Student: The target is a restriction endonuclease type IV Mrr domain-containing protein from Halorubraceae, possibly just one domain of it.

Target sequence: MNEEQVTEAVEEYLEREGWTMFAVDYPTSGSGLRLHPNDREAGTKHSGSIVPDIVAHRDGTVLIVECKPHFDRHDARKLDEVAEGRYSDSLERRVYSTDVREVATALAFPKSDESSVEPELLSQIDSLLLVGDDSLVFEKEA

Starting nanobody, numbered sequentially along its chain: DVQLQASGGGSVQAGGSLRLSCVASQNVSDFKWTGWYRQVPGSQRERVALIRKGIPIYAGSVEGRFTISRDNAKNSIYLQMNNLKPEDSAVYYCRAGRFYEYWGQGTQVTVSS

This is the structural model for those sequences.
Amino acid sequence: MNEEQVTEAVEEYLEREGWTMFAVDYPTSGSGLRLHPNDREAGTKHSGSIVPDIVAHRDGTVLIVECKPHFDRHDARKLDEVAEGRYSDSLERRVYSTDVREVATALAFPKSDESSVEPELLSQIDSLLLVGDDSLVFEKEA
Amino acid sequence: DVQLQASGGGSVQAGGSLRLSCVASQNVSDFKWTGWYRQVPGSQRERVALIRKGIPIYAGSVEGRFTISRDNAKNSIYLQMNNLKPEDSAVYYCRAGRFYEYWGQGTQVTVSS
Repeated sequence: MNEEQVTEAVEEYLEREGWTMFAVDYPTSGSGLRLHPNDREAGTKHSGSIVPDIVAHRDGTVLIVECKPHFDRHDARKLDEVAEGRYSDSLERRVYSTDVREVATALAFPKSDESSVEPELLSQIDSLLLVGDDSLVFEKEA
Repeated sequence: DVQLQASGGGSVQAGGSLRLSCVASQNVSDFKWTGWYRQVPGSQRERVALIRKGIPIYAGSVEGRFTISRDNAKNSIYLQMNNLKPEDSAVYYCRAGRFYEYWGQGTQVTVSS
């Protein structure tokens, strides 16, 4: 299963679960949203601009998802600053909703790769979205 | 308007300990994440420790020596700093939020060799 197939399965799942999709970054379409870190205080160290694979909103929660063909510790770490609210100014501007109360993070990859997960890397991840057979998505608290 | 008040800094000999405190103007349980950052003059602020989902994470340079905690009853966030080293000298800031980030004012920690 490649990254695009994971992203498609997750997009369909999230839409079915009532999420409004604000961005889905496919390699071929370039439809992602670039987010810039907040820099309101004294130049806090950061990783720079990011383009998440999925930006979605439901009931006051902005969900940021990274979709990959395998569990990757670099992808888990990419979400650290998102989880800490470091991109909240960009998200507020880009999500067309007056009801934004929290940011949540998810990592998505094939269910066959679940055994490769390093639990210590999930402290900043709210959920895992595991893509199984027939693109069936299993949502698990991380 | 959310306010964070940090305290507990000071001067200490290498090998010593300090406990930093941060009192919030609202219930600490309303924050999704709480943490401590530090800044050496001429450098950017860097993350020292964070609690999110009840799970603490630490910078590699402080792991095993520092402990972050929350006390919901006292509406406070703590950083216990043990076995302090001169390179731990910095201004320490507490930070918290749910969607927006809020910063406390700094408290100076100075570790003498």

All structures and binding effects here are computational predictions, not measurements.

The first trial changes the binder's Tyr100Met, in CDR3. What happens?

Tutor: It is predicted to diminish binding greatly. Tyr100 rests against the target's Glu92 and hydrogen-bonds to it, while the variant has no reliable docked structure. Methionine's lack of a hydrogen-bond donor may be the reason.

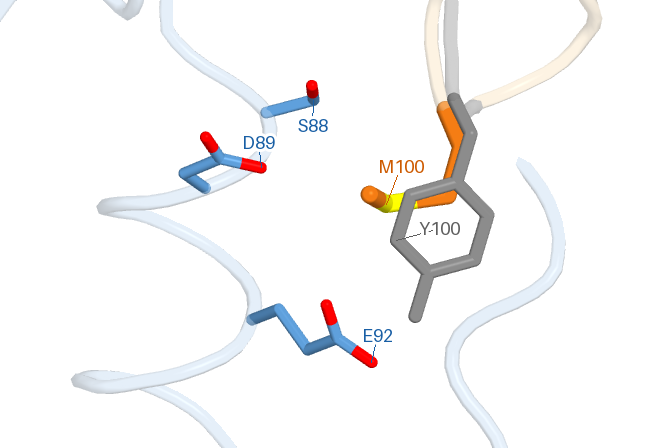
Tyr100Met near the target's Ser88, Asp89 and Glu92, with the old side chain gray, the new one orange and target residues blue. Here and below, any dashes link polar atoms that lie close in one sampled model; the discussion ignores those that don't recur across predictions.

Student: What about its neighbor, with Phe99Ile?

Tutor: A large predicted loss. Phe99 nestles among the target's Ser88, Leu91, Glu92 and Val100 through Glu102. Isoleucine touches Tyr96 and Val103 but gives up the first three, and the binder's Glu101 loses its salt bridge to the target's Arg86. The broad ring probably spans this patch better.

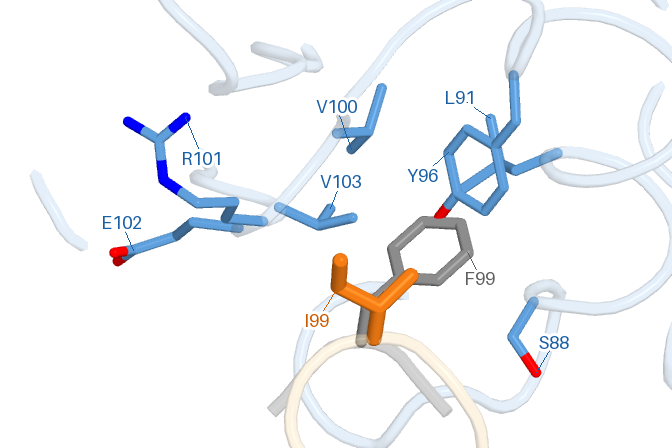
Phe99Ile with target residues including Ser88, Leu91, Tyr96 and Val100.

Student: And Lys32Arg, in CDR1?

Tutor: That is expected to hurt. Both side chains form salt bridges with the target's Glu102 and Asp126 and hydrogen-bond to its Val103 backbone. The binder's Trp103 slips off the target's Thr44, but the contacts offer no clear explanation.

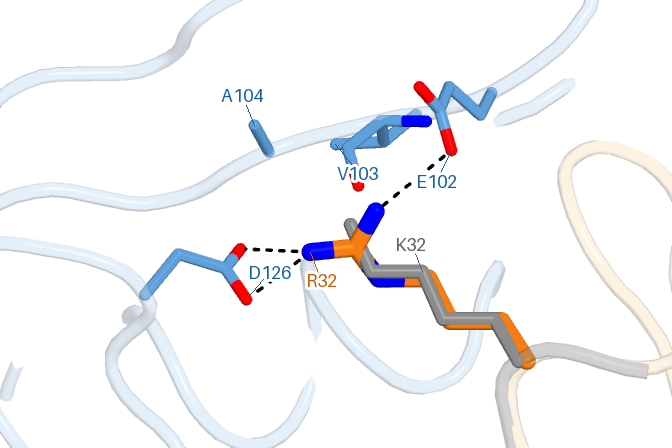
Lys32Arg beside the target's Glu102, Val103 and Asp126.

Student: How do Lys53Tyr and Ile57Gln fare together in CDR2?

Tutor: The pair is predicted to impair binding severely. Lys53 donates hydrogen bonds to the target's backbone at Ile125 and Ala142, and Ile57 leans on the target's Gln124. The variant cannot be placed with confidence, and either change could be responsible.

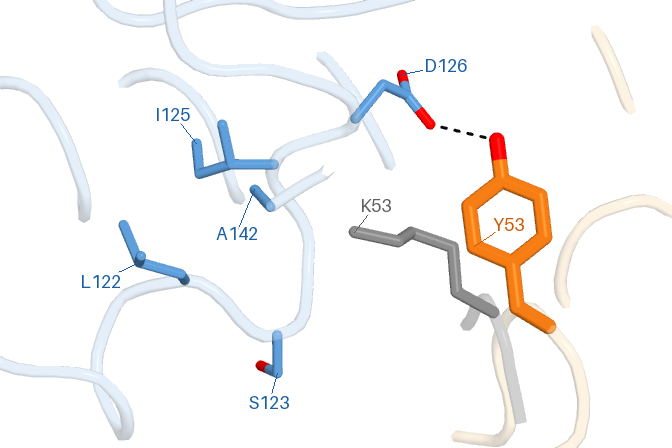
Lys53Tyr near the target's Ile125, Asp126 and Ala142.

Student: What does Arg95Tyr do at the base of CDR3?

Tutor: It brings a large predicted loss. Arg95 lies close to the target's like-charged Arg86, but holds its Glu84 through packing, a salt bridge and a backbone hydrogen bond. Tyrosine leaves the docking uncertain, perhaps because nothing replaces that charge pairing.

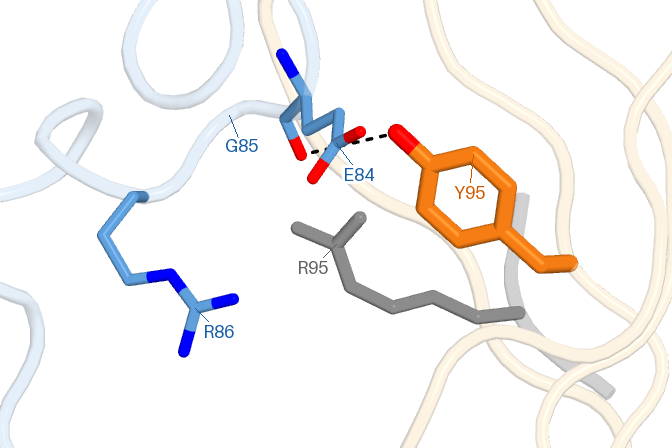
Arg95Tyr by the target's Glu84, Gly85 and Arg86.

Student: And Arg98Gly, further along that loop?

Tutor: Expect it to hurt badly. Arg98 lies against the target's Arg101 and Glu102, forming a salt bridge with the latter. Glycine removes the side chain and may loosen the loop, and no dependable binding arrangement emerges.

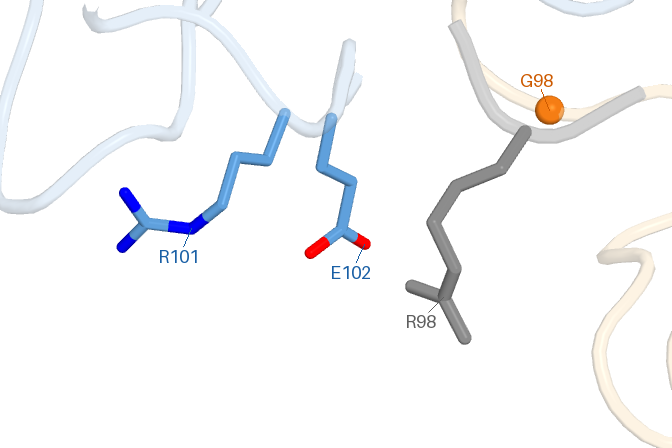
Arg98Gly opposite the target's Arg101 and Glu102.

Student: What if the change is Arg98Ile?

Tutor: That is also predicted to diminish binding, though less than glycine. Isoleucine only grazes the target's Arg101 and Glu102 and cannot form the salt bridge. The two trials suggest that some bulk helps here, but length and positive charge serve better.

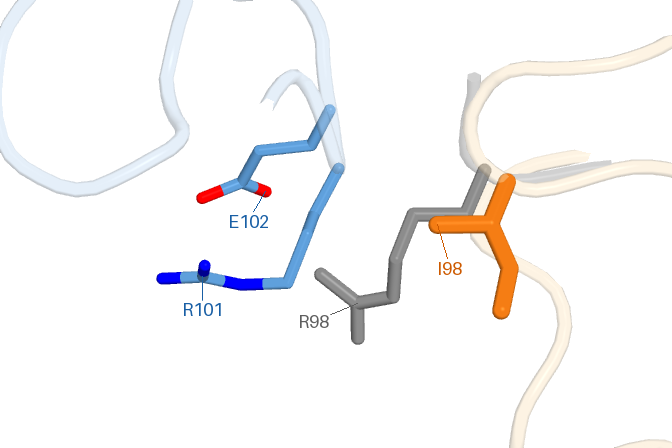
Arg98Ile opposite the target's Arg101 and Glu102.

Student: Back in CDR2, what comes of Lys53Ser?

Tutor: A large predicted loss. The hydrogen bonds to the target's Ile125 and Ala142 disappear, and serine finds no lasting partner, probably being too short. The binder's Arg45 and Trp103 also lose touch with the target's Thr44. The starting design remains the template.

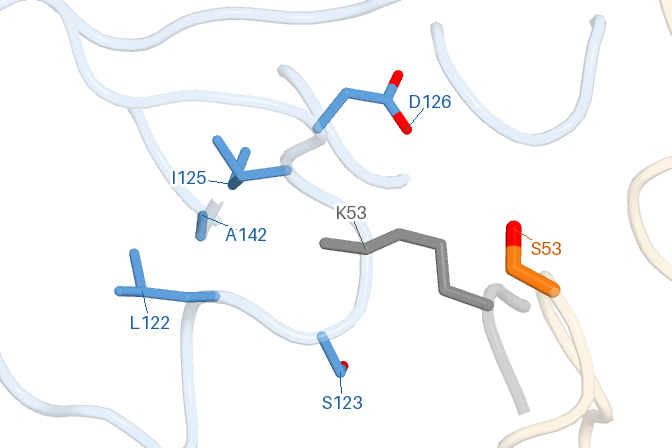
Lys53Ser near the target's Ile125, Asp126 and Ala142.

Student: How about Tyr100Arg?

Tutor: This is predicted to boost binding, and it becomes the template. Tyrosine's hydrogen bond to the target's Glu92 gives way to a salt bridge, and the binder's Phe99 gains a backbone hydrogen bond with the target's Ser88. Those gains seem to outweigh the nearby positive charge of the target's Arg40 and some lost contacts, including salt bridges from the binder's Arg47 to Asp80 and from its Arg95 to Glu84.

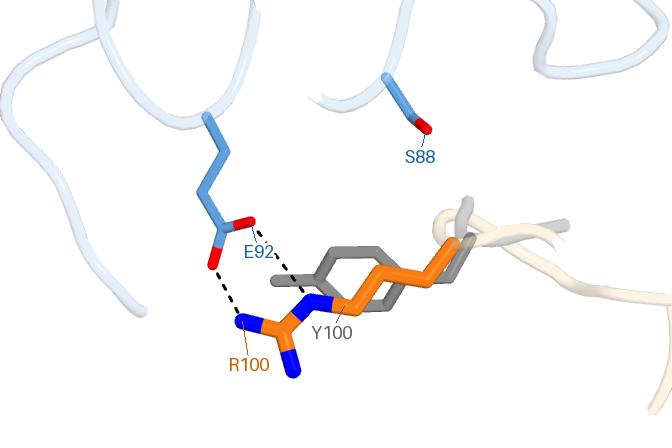
Tyr100Arg with the target's Ser88 and Glu92.

Student: On that template, what does Lys32Phe do?

Tutor: It is predicted to impair binding sharply, leaving no trustworthy model of the complex. A phenyl ring cannot replace lysine's salt bridges to the target's Glu102 and Asp126 or its hydrogen bond to Val103. Since arginine also falls short, fit probably matters alongside charge.

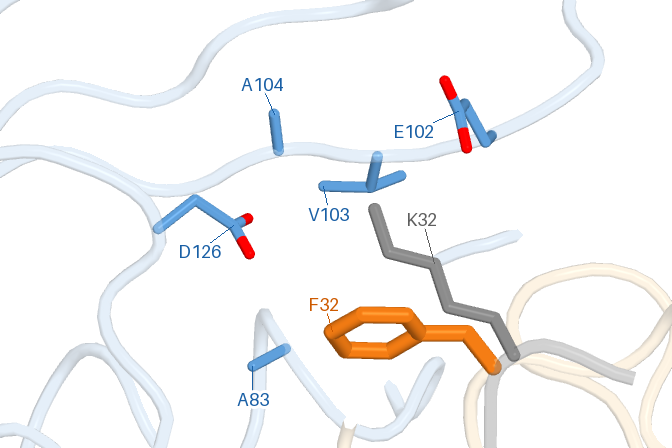
Lys32Phe laid onto the earlier design's pose, near the target's Glu102, Val103 and Asp126.

Student: What about Leu50Arg in CDR2 combined with Arg95Phe?

Tutor: Together they give a predicted gain, and both enter the template. Leu50 simply rests on the target's Glu84. Arg50 keeps that contact, adds salt bridges to Asp80 and Glu84, and hydrogen-bonds to the Ser123 backbone. Arg95, by now reduced to a hydrogen bond with the Glu84 backbone, becomes a ring lying against that residue. The binder's Trp33 also gains packing against the target's Ala83 and Val103.

Student: Why would a ring be acceptable at 95 after the tyrosine result?

Tutor: Possibly Arg50 takes over the charge pairing with the target's Glu84, freeing position 95 to pack. But the rings and templates differ, and neither change appears alone, so neither can take the credit.

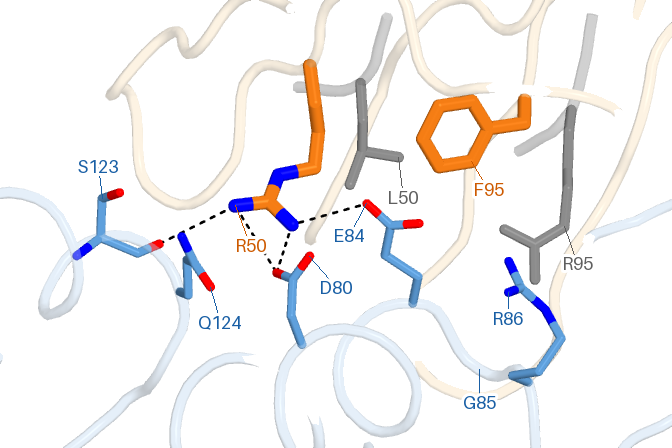
Leu50Arg and Arg95Phe around the target's Asp80, Glu84, Arg86 and Ser123.

Student: What happens with Arg100Leu?

Tutor: It is expected to hurt considerably. In this template Arg100 forms salt bridges with both Asp89 and Glu92 on the target, whereas the leucine variant has no convincing docked position. Tyrosine and arginine can donate hydrogen bonds to these acids and methionine and leucine cannot, which plausibly explains the pattern.

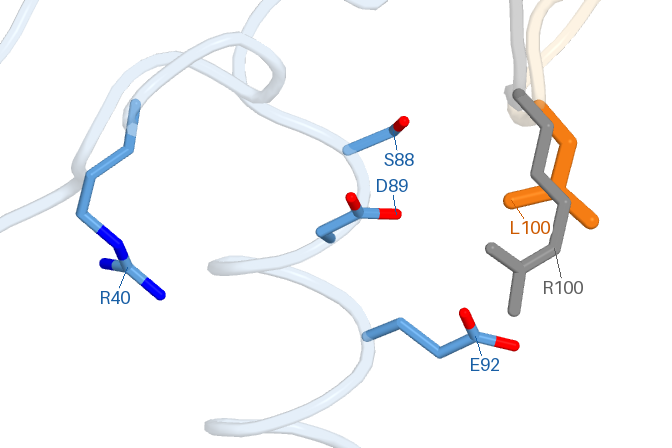
Arg100Leu near the target's Arg40, Asp89 and Glu92.

Student: And Arg52Lys, in CDR2?

Tutor: A predicted loss. Lysine preserves the salt bridge to the target's Asp126 but not the packing against Ala83, and a new hydrogen bond from the binder's Tyr37 to the target's Arg86 does not compensate. Arginine's flat tip likely contributes shape as well as charge.

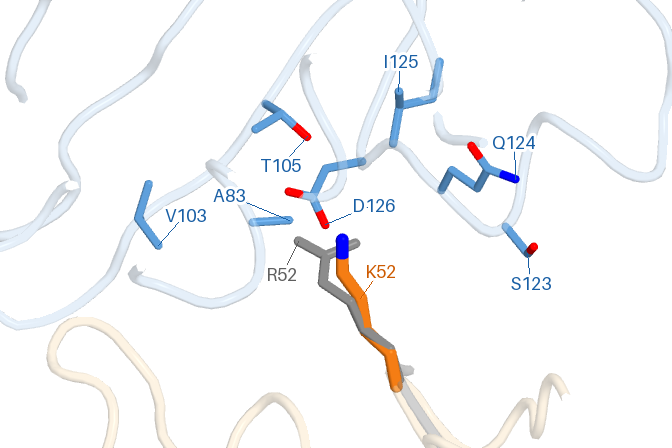
Arg52Lys with the target's Ala83 and Asp126.

Student: How does Phe95Leu with Phe99Ile turn out?

Tutor: The combination is predicted to diminish binding greatly. Leu95 no longer holds contact with the target's Glu84, and Ile99 again abandons Ser88, Leu91 and Glu92. The binder's Trp33 also comes away from the target's Ala83 and Val103. Phe99Ile alone gives a large predicted loss on the starting design, so leucine's share is unknown.

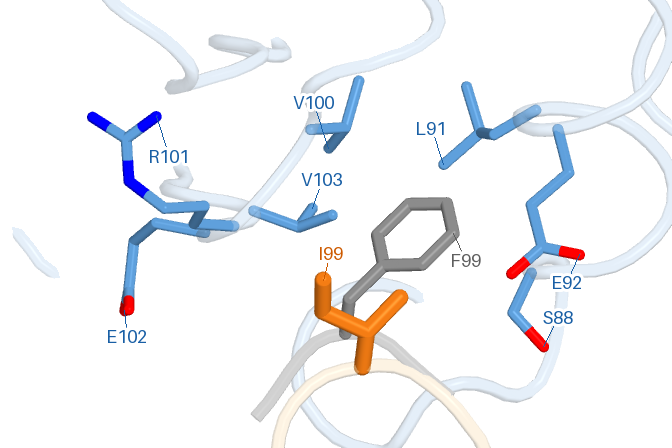
Phe99Ile with target residues including Ser88, Leu91, Glu92 and Val103.

Student: What does Ile57Thr do in CDR2?

Tutor: It is predicted to improve binding, and it is kept. Both side chains merely brush the target's Ser123, so direct contacts don't explain the gain. Elsewhere, hydrogen bonds appear from the binder's Tyr37, Arg50 and Arg52 to the target's Arg86, Ser123 and Ala83 backbone, respectively, while the binder's Lys53 loses a salt bridge to Asp126. The smaller, polar threonine may let its neighbors settle differently.

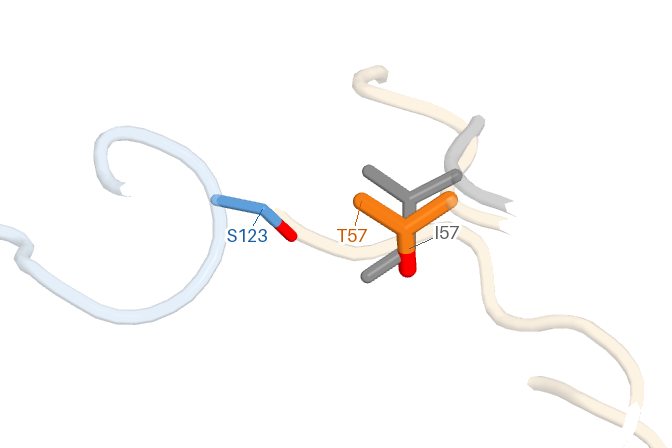
Ile57Thr near the target's Ser123.

Student: Which design is best overall?

Tutor: The one carrying Leu50Arg, Ile57Thr, Arg95Phe and Tyr100Arg. It shows a large predicted gain over the start, with a confidently modelled interface.

Its sequence is: DVQLQASGGGSVQAGGSLRLSCVASQNVSDFKWTGWYRQVPGSQRERVARIRKGIPTYAGSVEGRFTISRDNAKNSIYLQMNNLKPEDSAVYYCFAGRFREYWGQGTQVTVSS

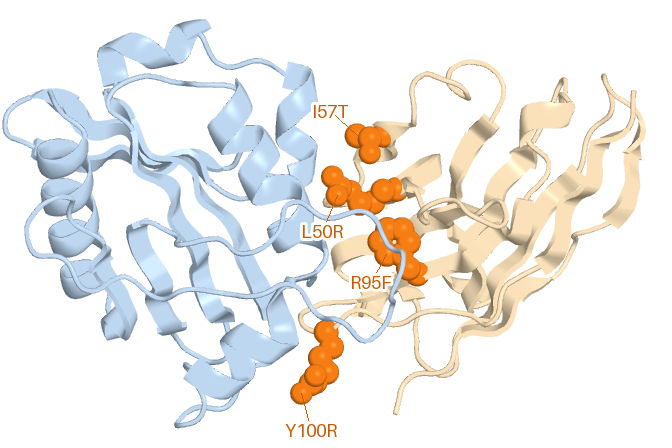
The whole final complex, with the target pale blue, the binder pale orange and side chains that differ from the start as orange spheres.

Student: So what does this target want from a binder?

Tutor: The predictions favor long, positive side chains facing its acidic residues. The binder's Lys32 meets Glu102 and Asp126, Arg52 meets Asp126, Arg98 meets Glu102, and Arg100 meets Asp89 and Glu92. Its Arg47 and Arg50 share Asp80 and Glu84, while Lys53 reaches the target's backbone around Ile125 and Ala142.

They also favor aromatic packing, with the binder's Phe99 across the target's Leu91 and Val100 patch and its Trp33 over Ala83 to Gly85, although position 33 is never varied. Phe95 is supported only in partnership with Arg50, and threonine is preferred to isoleucine at the edge, at 57.

The changes to avoid are nonpolar side chains at binder positions 32, 98 and 100, a short one at 53, and isoleucine in place of the ring at 99. Even exchanging lysine and arginine at 32 or 52 is expected to hurt, so each site appears to need a particular shape as well as a charge.